Designing a minibinder against a rhodanese-like domain

The site considered here posed a problem of mixed chemistry. It combined hydrophobic valine, isoleucine and phenylalanine side chains with polar loops and a charged arginine. A binder had to cover the nonpolar surface while finding partners for any polar groups it buried.

The target was a rhodanese-like domain-containing protein from Hydrotalea sp., possibly just one domain of it, with this sequence: MKTFFLSGAIVIDVRTNTTYQKAHANGTTNIPFEQLKNAIPVLLQINRVYILVCETGASSSIAVNILRAAGIEAYNGGCWQQLNELLFC

The starting design was a minibinder of 91 residues: QKKYLSREEIRELFSKLREAANKIKDKEIRSAATIFITIIANQARPYPKNPELVDLVDAFRNFLKSKGVDDPEIDKLLKELREAFRRQREQ

This is the structural model for those sequences.
């Protein structure tokens, strides 16, 4: 996980916009889970490795499967708070 | 020397870019453009010298071209952002 972040992986937070605005890890992008399929053409164009986070890791696990089915390299980063502590401590 | 934009000037470029992108008529293209802009802004905020920011701007320009979007204001704003990020990378 840390290696992907150091190599320029993009972290996507799939929580609702309301929850994201209250608190989130710096440098992440909010794409609420319901909007993820609309983002696929954008994520393909950027052509980077993506790390998905959410509150507990459950929604991000499903989000990873959606992205991988579209040919996008993606990994489950789990809980956004734990990822933030691992990357910025 | 005003070759380097301030943090506030870059924030204004993103605001203008979002306004211009909101005028895109096709709902699907407009939504994708907004997501693209958000990704670029969030990559720039913590790491303004991130060497990949120029590549992200180029990817966005190419995406819009591939969708038939040829908006002079968007083109101008993307060129300004691209130049700003290029100069920061070379510091």

All structures and changes in binding described here were computed, and none was measured in the lab. The binder initially met the target through its second and third helices and the loop between them. In each round, a script made substitutions in the parent sequence, meaning the best design up to that point.

Round 1 made Phe36Asp/Phe63Ser. The binder's Phe36, in helix 2, had rested against target Val42, Gln45 and Ile46, and its Phe63, in helix 3, against target Pro41 and Gln45. Under these substitutions, predicted affinity fell sharply, and the parent was kept. No reliable binding arrangement emerged. Trading two aromatic rings for small polar groups probably removed too much hydrophobic surface.

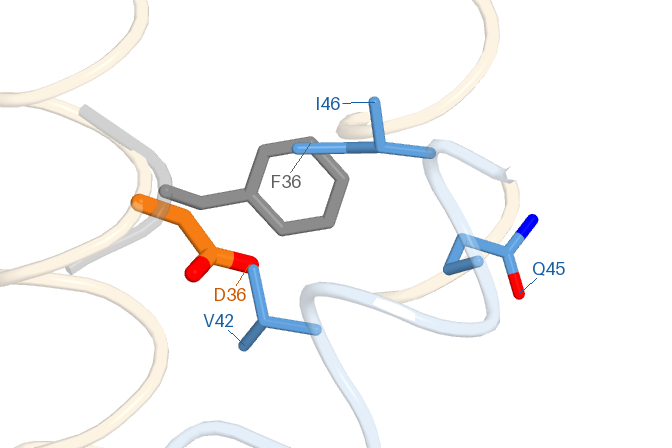
Phe36Asp laid onto the earlier pose beside target Val42, Gln45 and Ile46, with the old side chain gray, the new one orange and target residues blue. Here and below, any dashes link polar atoms that lie close in one sampled model; the text counts only contacts that most of the models share.

Round 2 made Ile35Met/Ile39Thr/Asn42Tyr/Gln43Phe, all in helix 2. Ile35 had touched target Ile31 and Ala39, and Ile39 target Thr29 and Ile46. Asn42 had hydrogen-bonded to target Thr29 and the Thr28 backbone, while Gln43 grazed target Ile10 and Gly27. Carrying these, the binder was predicted to be far weaker. It could not be placed with confidence, perhaps because packing and hydrogen bonding were disturbed together.

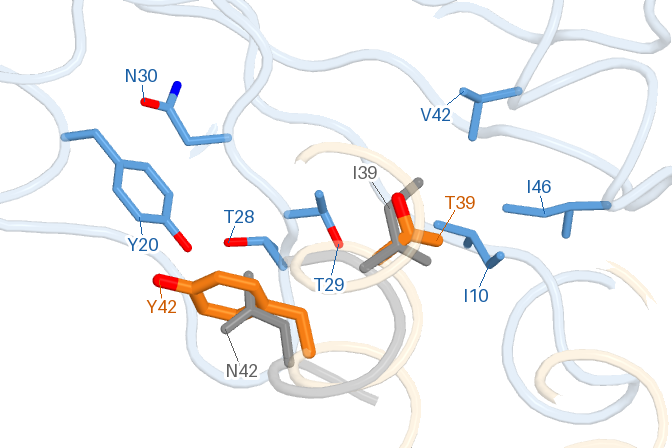
Asn42Tyr and Ile39Thr near target Ile10, Thr28, Thr29 and Ile46.

Round 3 made Ala59Phe in helix 3, where the alanine had only brushed target Gln45. The computed call was that binding was far down. The complex became uncertain, suggesting that a ring did not fit there. A light contact need not mean spare room.

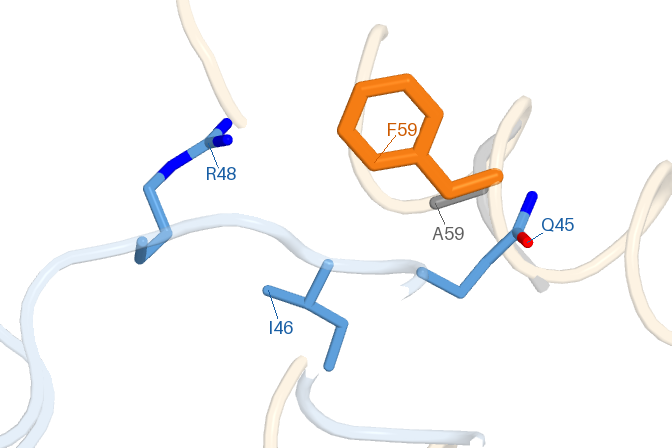
Ala59Phe near target Gln45, Ile46 and Arg48.

Round 4 made Glu28Lys/Phe36Arg. Glu28, in helix 2, had no lasting target contact, whereas Phe36 covered target Val42, Gln45 and Ile46. According to the prediction, the pair made the binder much worse at holding the target. No dependable pose was found, plausibly because a charge again faced hydrophobic side chains.

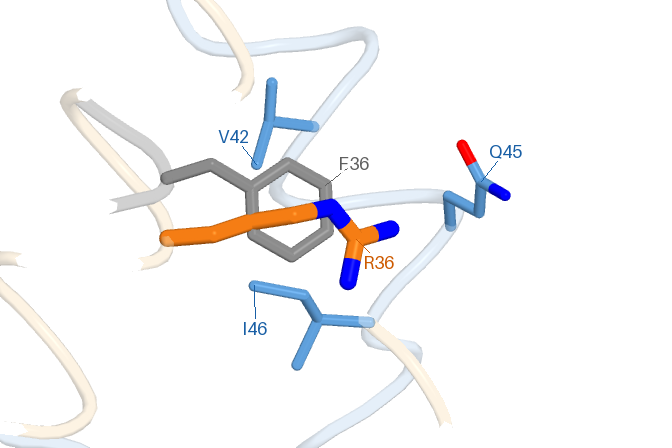
Phe36Arg beside target Val42, Gln45 and Ile46.

Round 5 made Glu52Val, removing a helix 3 salt bridge to target Arg48. When it was introduced, predicted binding improved, and the variant became the parent sequence. Val52 lay against target Gly8 and Arg48, while the binder's Asp55 took over the salt bridge. Ile35 also gained target Val42, and Ile39 target Ile10. The swap apparently added nonpolar packing without sacrificing charge pairing.

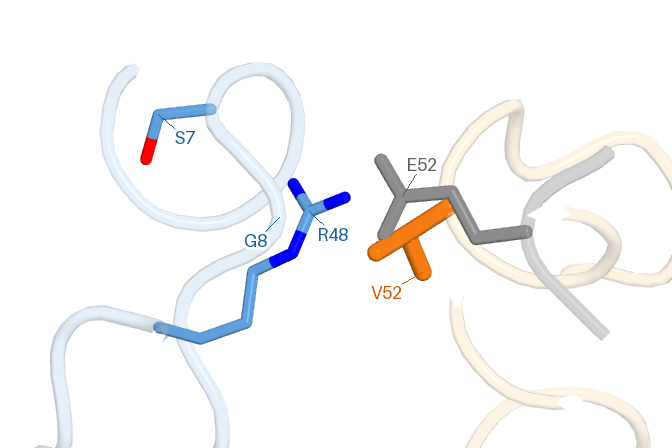
Glu52Val near target Ser7, Gly8 and Arg48.

Round 6 made Asn42Ala/Arg45Asn/Asp55Phe/Phe63Ala. Asn42 had hydrogen-bonded to target Thr28 and Thr29, and Arg45 to target Asn26. Asp55 had paired with target Arg48, and Phe63 had touched target Gln45. Under these substitutions, modelled affinity dropped steeply. The binder's position was left unresolved, probably because several polar anchors and a ring disappeared at once.

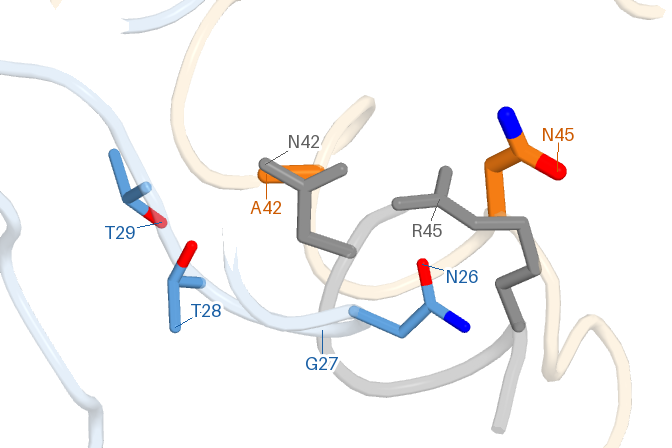
Asn42Ala and Arg45Asn near target Asn26, Gly27, Thr28 and Thr29.

Round 7 made Val52Ile/Phe63Tyr. Val52 had touched target Gly8 and Arg48, and Phe63 target Gln45. Carrying both, the design was predicted to be a stronger binder, and it became the parent. Ile52 additionally reached target Ile10, Tyr63 stayed on Gln45, and the binder's Ala59 settled against target Gln45 and Ile46. Closer packing along helix 3 may explain the gain, though neither substitution was tested alone.

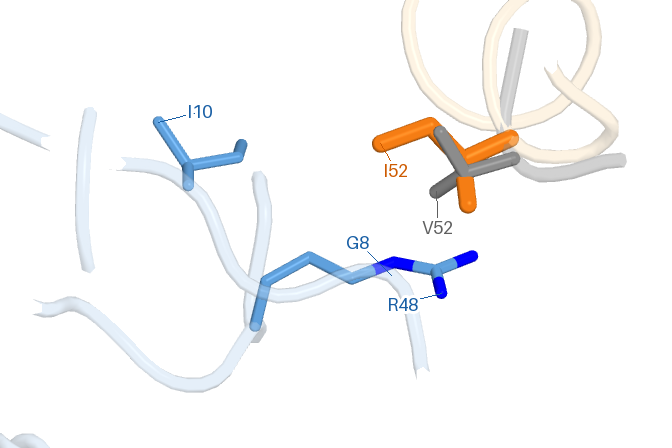
Val52Ile beside target Gly8, Ile10 and Arg48.

Round 8 made Ala32Tyr/Phe36Ile/Asn42Asp/Leu56Val. Ala32, in helix 2, had grazed target Val42, and Leu56, in helix 3, had met target Ile46. Phe36 and Asn42 had held their original partners. The call this time was a large predicted loss of binding. Tyr32 reached target Pro41 and Val42, and Val56 kept Ile46, but Ile36 retained only Val42. Asp42 lost the bond to the target's Thr28 backbone, possibly because a carboxylate cannot donate hydrogen bonds as an amide does.

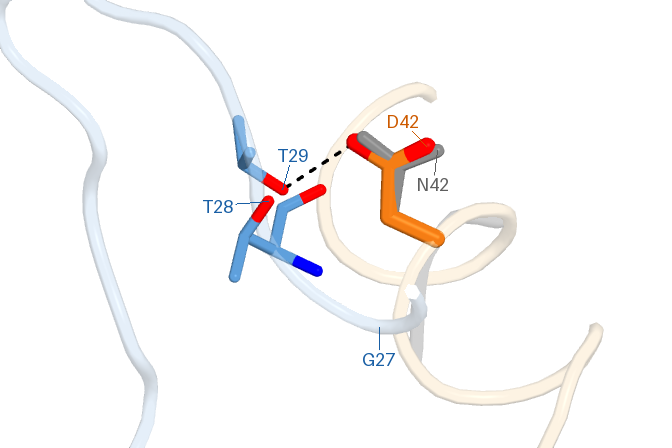
Asn42Asp near target Gly27, Thr28 and Thr29.

Round 9 made Ile39Thr/Asn42Asp/Pro46Arg/Ala59Leu. Ile39 had touched target Ile10, Thr29 and Ile46, and Asn42 had bonded to target Thr28 and Thr29. The loop residue Pro46 had met target Asn26 and Gly27, and Ala59 target Gln45 and Ile46. According to the prediction, the variant held the target far less well. With no trustworthy complex, the cause stayed open, although crowding at position 59 would echo round 3.

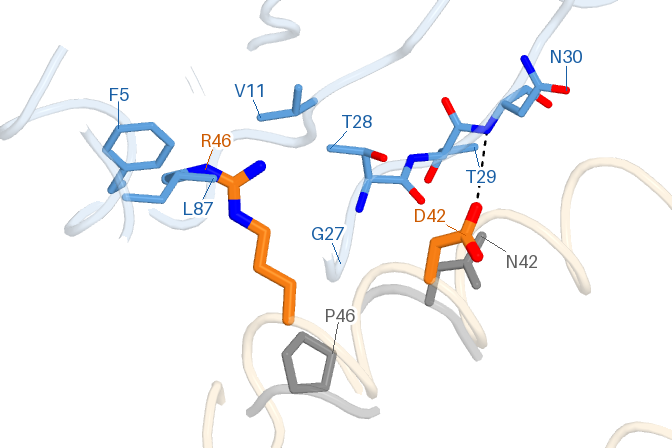
Asn42Asp and Pro46Arg near target Phe5, Gly27, Thr28 and Thr29.

Round 10 made Ile35Thr/Phe36Met/Ile52Thr/Leu56Ser. On the target, Ile35 had touched Ala39 and Val42; Phe36 had covered Val42, Gln45 and Ile46; Ile52 had met Gly8, Ile10 and Arg48; and Leu56 had met Ile46. When these were introduced, computed binding declined greatly. Met36 kept the ring's partners, but Thr35 lost Ala39, Thr52 lost Ile10, and Ser56 only skimmed the surface. New hydrogen bonds, including one from Thr52 to the target's Arg48 backbone, apparently could not repay the lost hydrophobic contact.

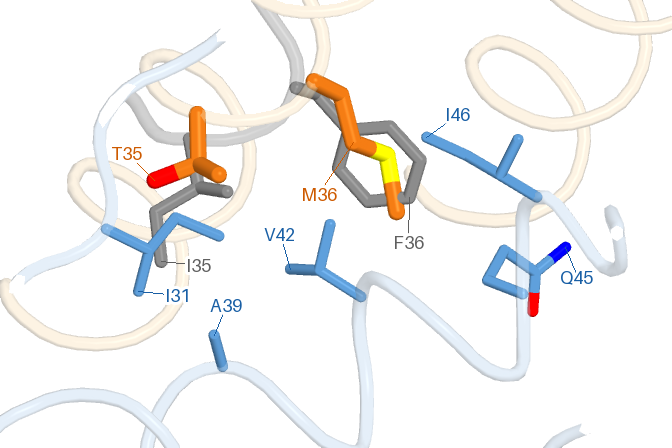
Phe36Met and Ile35Thr near target Ala39, Val42, Gln45 and Ile46.

Round 11 made Tyr47Pro, at a loop residue with no persistent target contact. Under this substitution, predicted affinity went down. The proline made no steady contact either, and the neighbouring Pro46 lost target Gly27. Proline restricts the backbone, so it may have reshaped the loop.

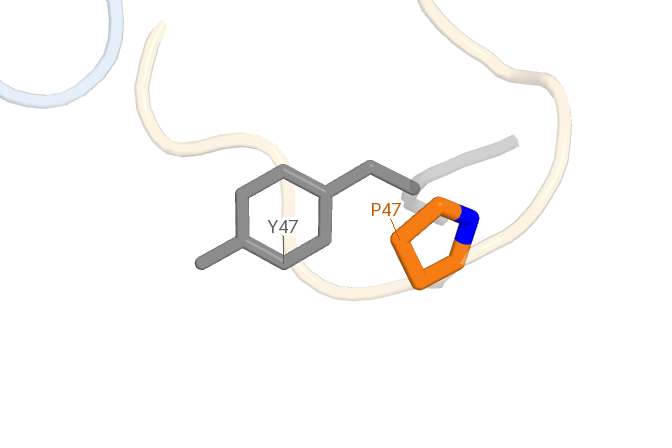
Tyr47Pro, with no target residue close enough to be drawn.

Round 12 made Phe36Ile alone, replacing the ring over target Val42, Gln45 and Ile46. Carrying it, the binder was predicted to be weaker. Ile36 reached only Val42, and the binder's Leu56 and Ala59 lost their packing against the target. Hydrophobicity seemed insufficient without the ring's reach and shape.

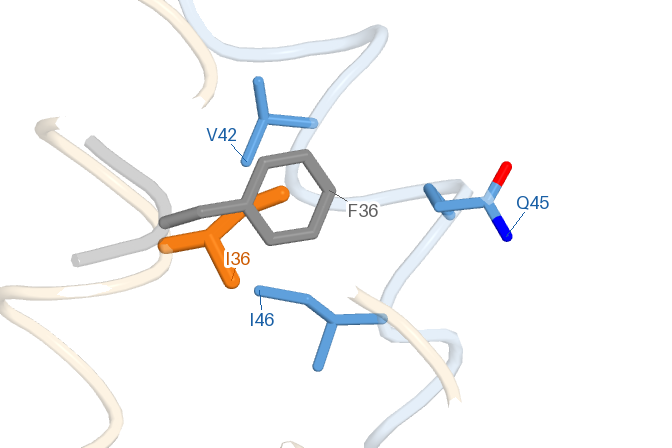
Phe36Ile beside target Val42, Gln45 and Ile46.

Round 13 made Tyr47Pro/Ile52Val. Tyr47 had lacked a steady partner, while Ile52 had touched target Gly8, Ile10 and Arg48. The computed call was that binding was far down. Val52 kept only Arg48, Pro46 again lost target Gly27, and Asn42 lost its bond to target Thr29. Since the proline alone had cost less, the shorter side chain probably added to the harm in this setting.

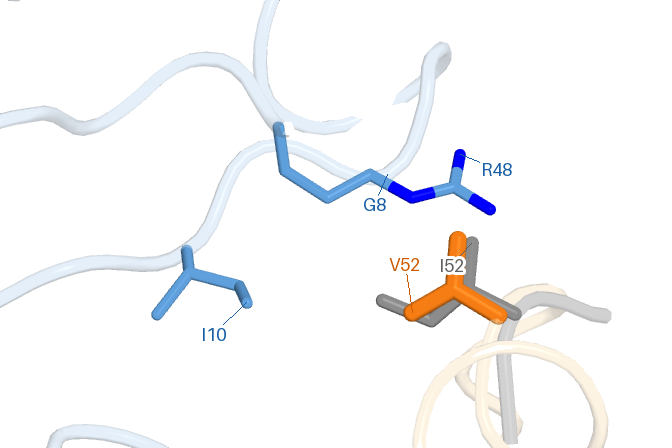
Ile52Val beside target Gly8, Ile10 and Arg48.

Round 14 made Ala32His/Tyr47Pro. Ala32 had just reached target Val42, and Tyr47 had no regular contact. According to the prediction, the pair left the binder about as good at holding the target, so the parent stayed. His32 lay against target Pro41 and Val42 and hydrogen-bonded to the backbone of target Asn38, which the binder's Ser31 also engaged. Comparison with round 11 suggested that the histidine offset the proline's cost.

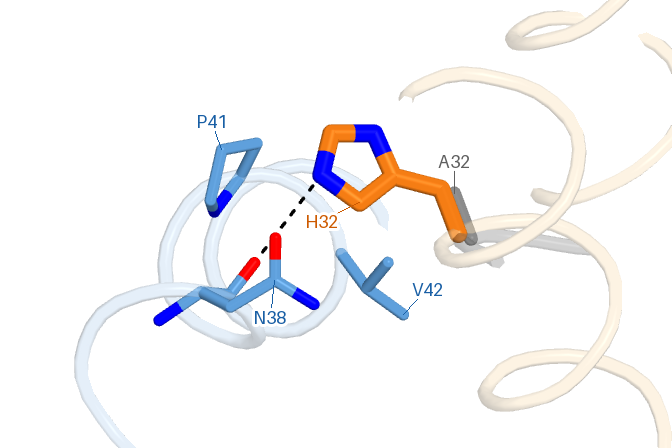
Ala32His near target Asn38, Pro41 and Val42.

Round 15 made Thr38Val/Gln43Arg/Ile52Leu/Ala59His. Thr38, in helix 2, had brushed target Thr29, and Gln43 had bonded to the target's Gly27 backbone. Ile52 had touched target Gly8, Ile10 and Arg48, and Ala59 target Gln45 and Ile46. When these were introduced, predicted binding declined sharply. Arg43 bonded to the target backbone at Phe5 and Ala9, and His59 at Gln45 and Ile46, but Leu52 lost target Ile10 and Asn42 its bond to target Thr29. The contacts did not clearly explain so large a drop.

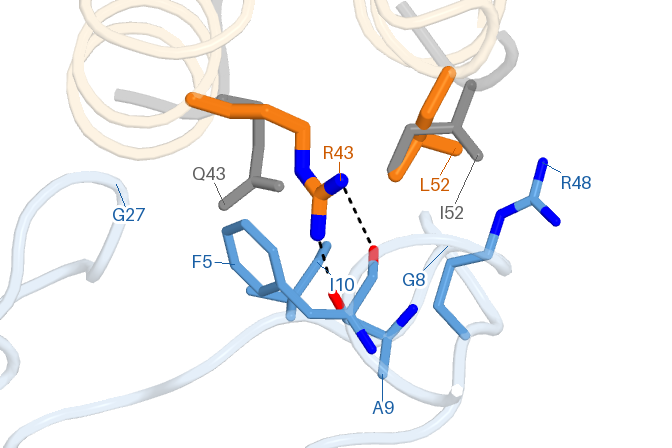
Gln43Arg and Ile52Leu near target Phe5, Ala9, Ile10 and Arg48.

Round 16 made Phe36Gln/Arg45Ala. Phe36 had covered target Val42, Gln45 and Ile46, while Arg45 now only grazed target Asn26. Under this pair, modelled affinity fell a long way. Gln36 kept Val42 and Ile46, but the binder's Ile35, Ile39 and Ile52 each lost a hydrophobic partner. A polar amide on that patch may have loosened the surrounding interface.

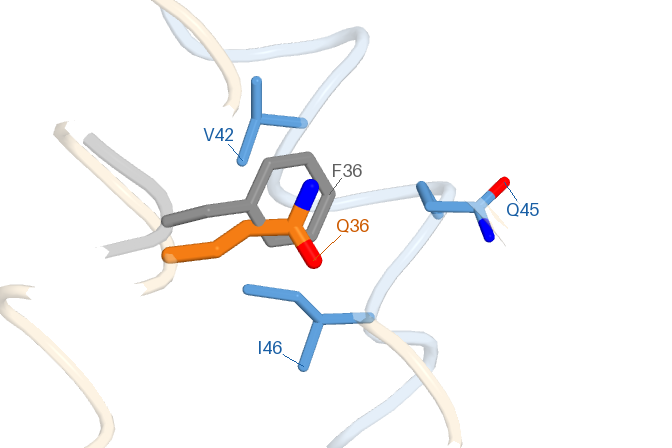
Phe36Gln beside target Val42, Gln45 and Ile46.

Round 17 made Phe36Tyr, adding a hydroxyl to the ring that faced target Val42, Gln45 and Ile46. Carrying it, the binder was predicted to be much weaker. Tyr36 kept those partners, but the binder's Ala59 lost target Gln45 and Ile46. The hydroxyl may have been costly to bury or may have displaced helix 3.

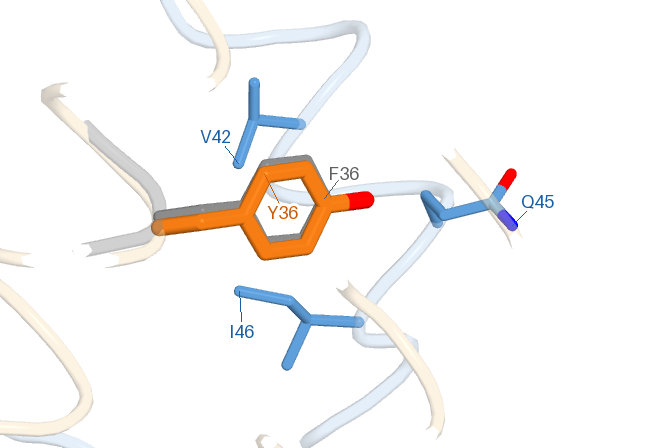
Phe36Tyr beside target Val42, Gln45 and Ile46.

Round 18 made Ala32His/Gln43Tyr/Lys49Asn/Ile52Val. Ala32 had grazed target Val42, Gln43 had bonded to the target's Gly27 backbone, the loop residue Lys49 had no stable partner, and Ile52 had touched target Gly8, Ile10 and Arg48. The predicted call was that binding was up, and the variant became the parent. His32 repeated its round 14 contacts. Tyr43 lay against target Phe5 and Ile10, and both it and the binder's Asn50 bonded to the Phe5 backbone. Val52 gave up Ile10, but Leu56 gained it. The wider interface plausibly outweighed Asn42's lost bond to target Thr29, though no single substitution could be credited.

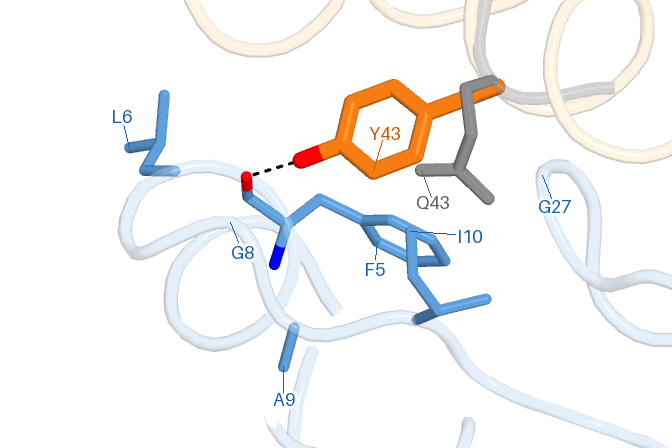
Gln43Tyr near target Phe5, Leu6, Ala9 and Ile10.

That variant was the best overall, with a confidently modelled interface and predicted binding far better than at the start. It carried Ala32His/Gln43Tyr/Lys49Asn/Glu52Val/Phe63Tyr: QKKYLSREEIRELFSKLREAANKIKDKEIRSHATIFITIIANYARPYPNNPVLVDLVDAFRNYLKSKGVDDPEIDKLLKELREAFRRQREQ

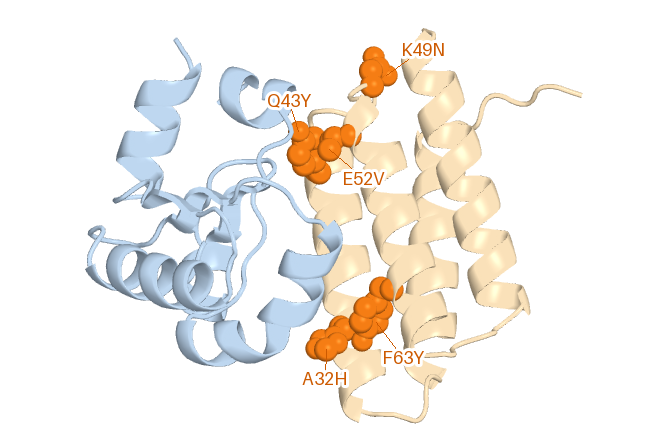
The final complex, with the target pale blue, the binder pale orange and side chains that differ from the start as orange spheres.

The predictions favored a hydrophobic centre over target Ile10, Val42 and Ile46, supplied by the binder's Ile35, Phe36, Ile39 and Leu56. Position 36 did best as phenylalanine and position 59 as a small alanine. Position 52 preferred valine or isoleucine, with Asp55 pairing with target Arg48. Around this centre, the favored design placed rings that could also hydrogen-bond: His32 at target Asn38 and Pro41, and Tyr43 at target Phe5. It kept an aromatic residue at 63 against target Gln45 and the Asn42 amide at the target's Thr28 backbone, although these preferences rested on combined substitutions. The predictions argued against polar or charged groups in the centre, even a hydroxyl at 36, as well as bulk at 59 and proline at 47.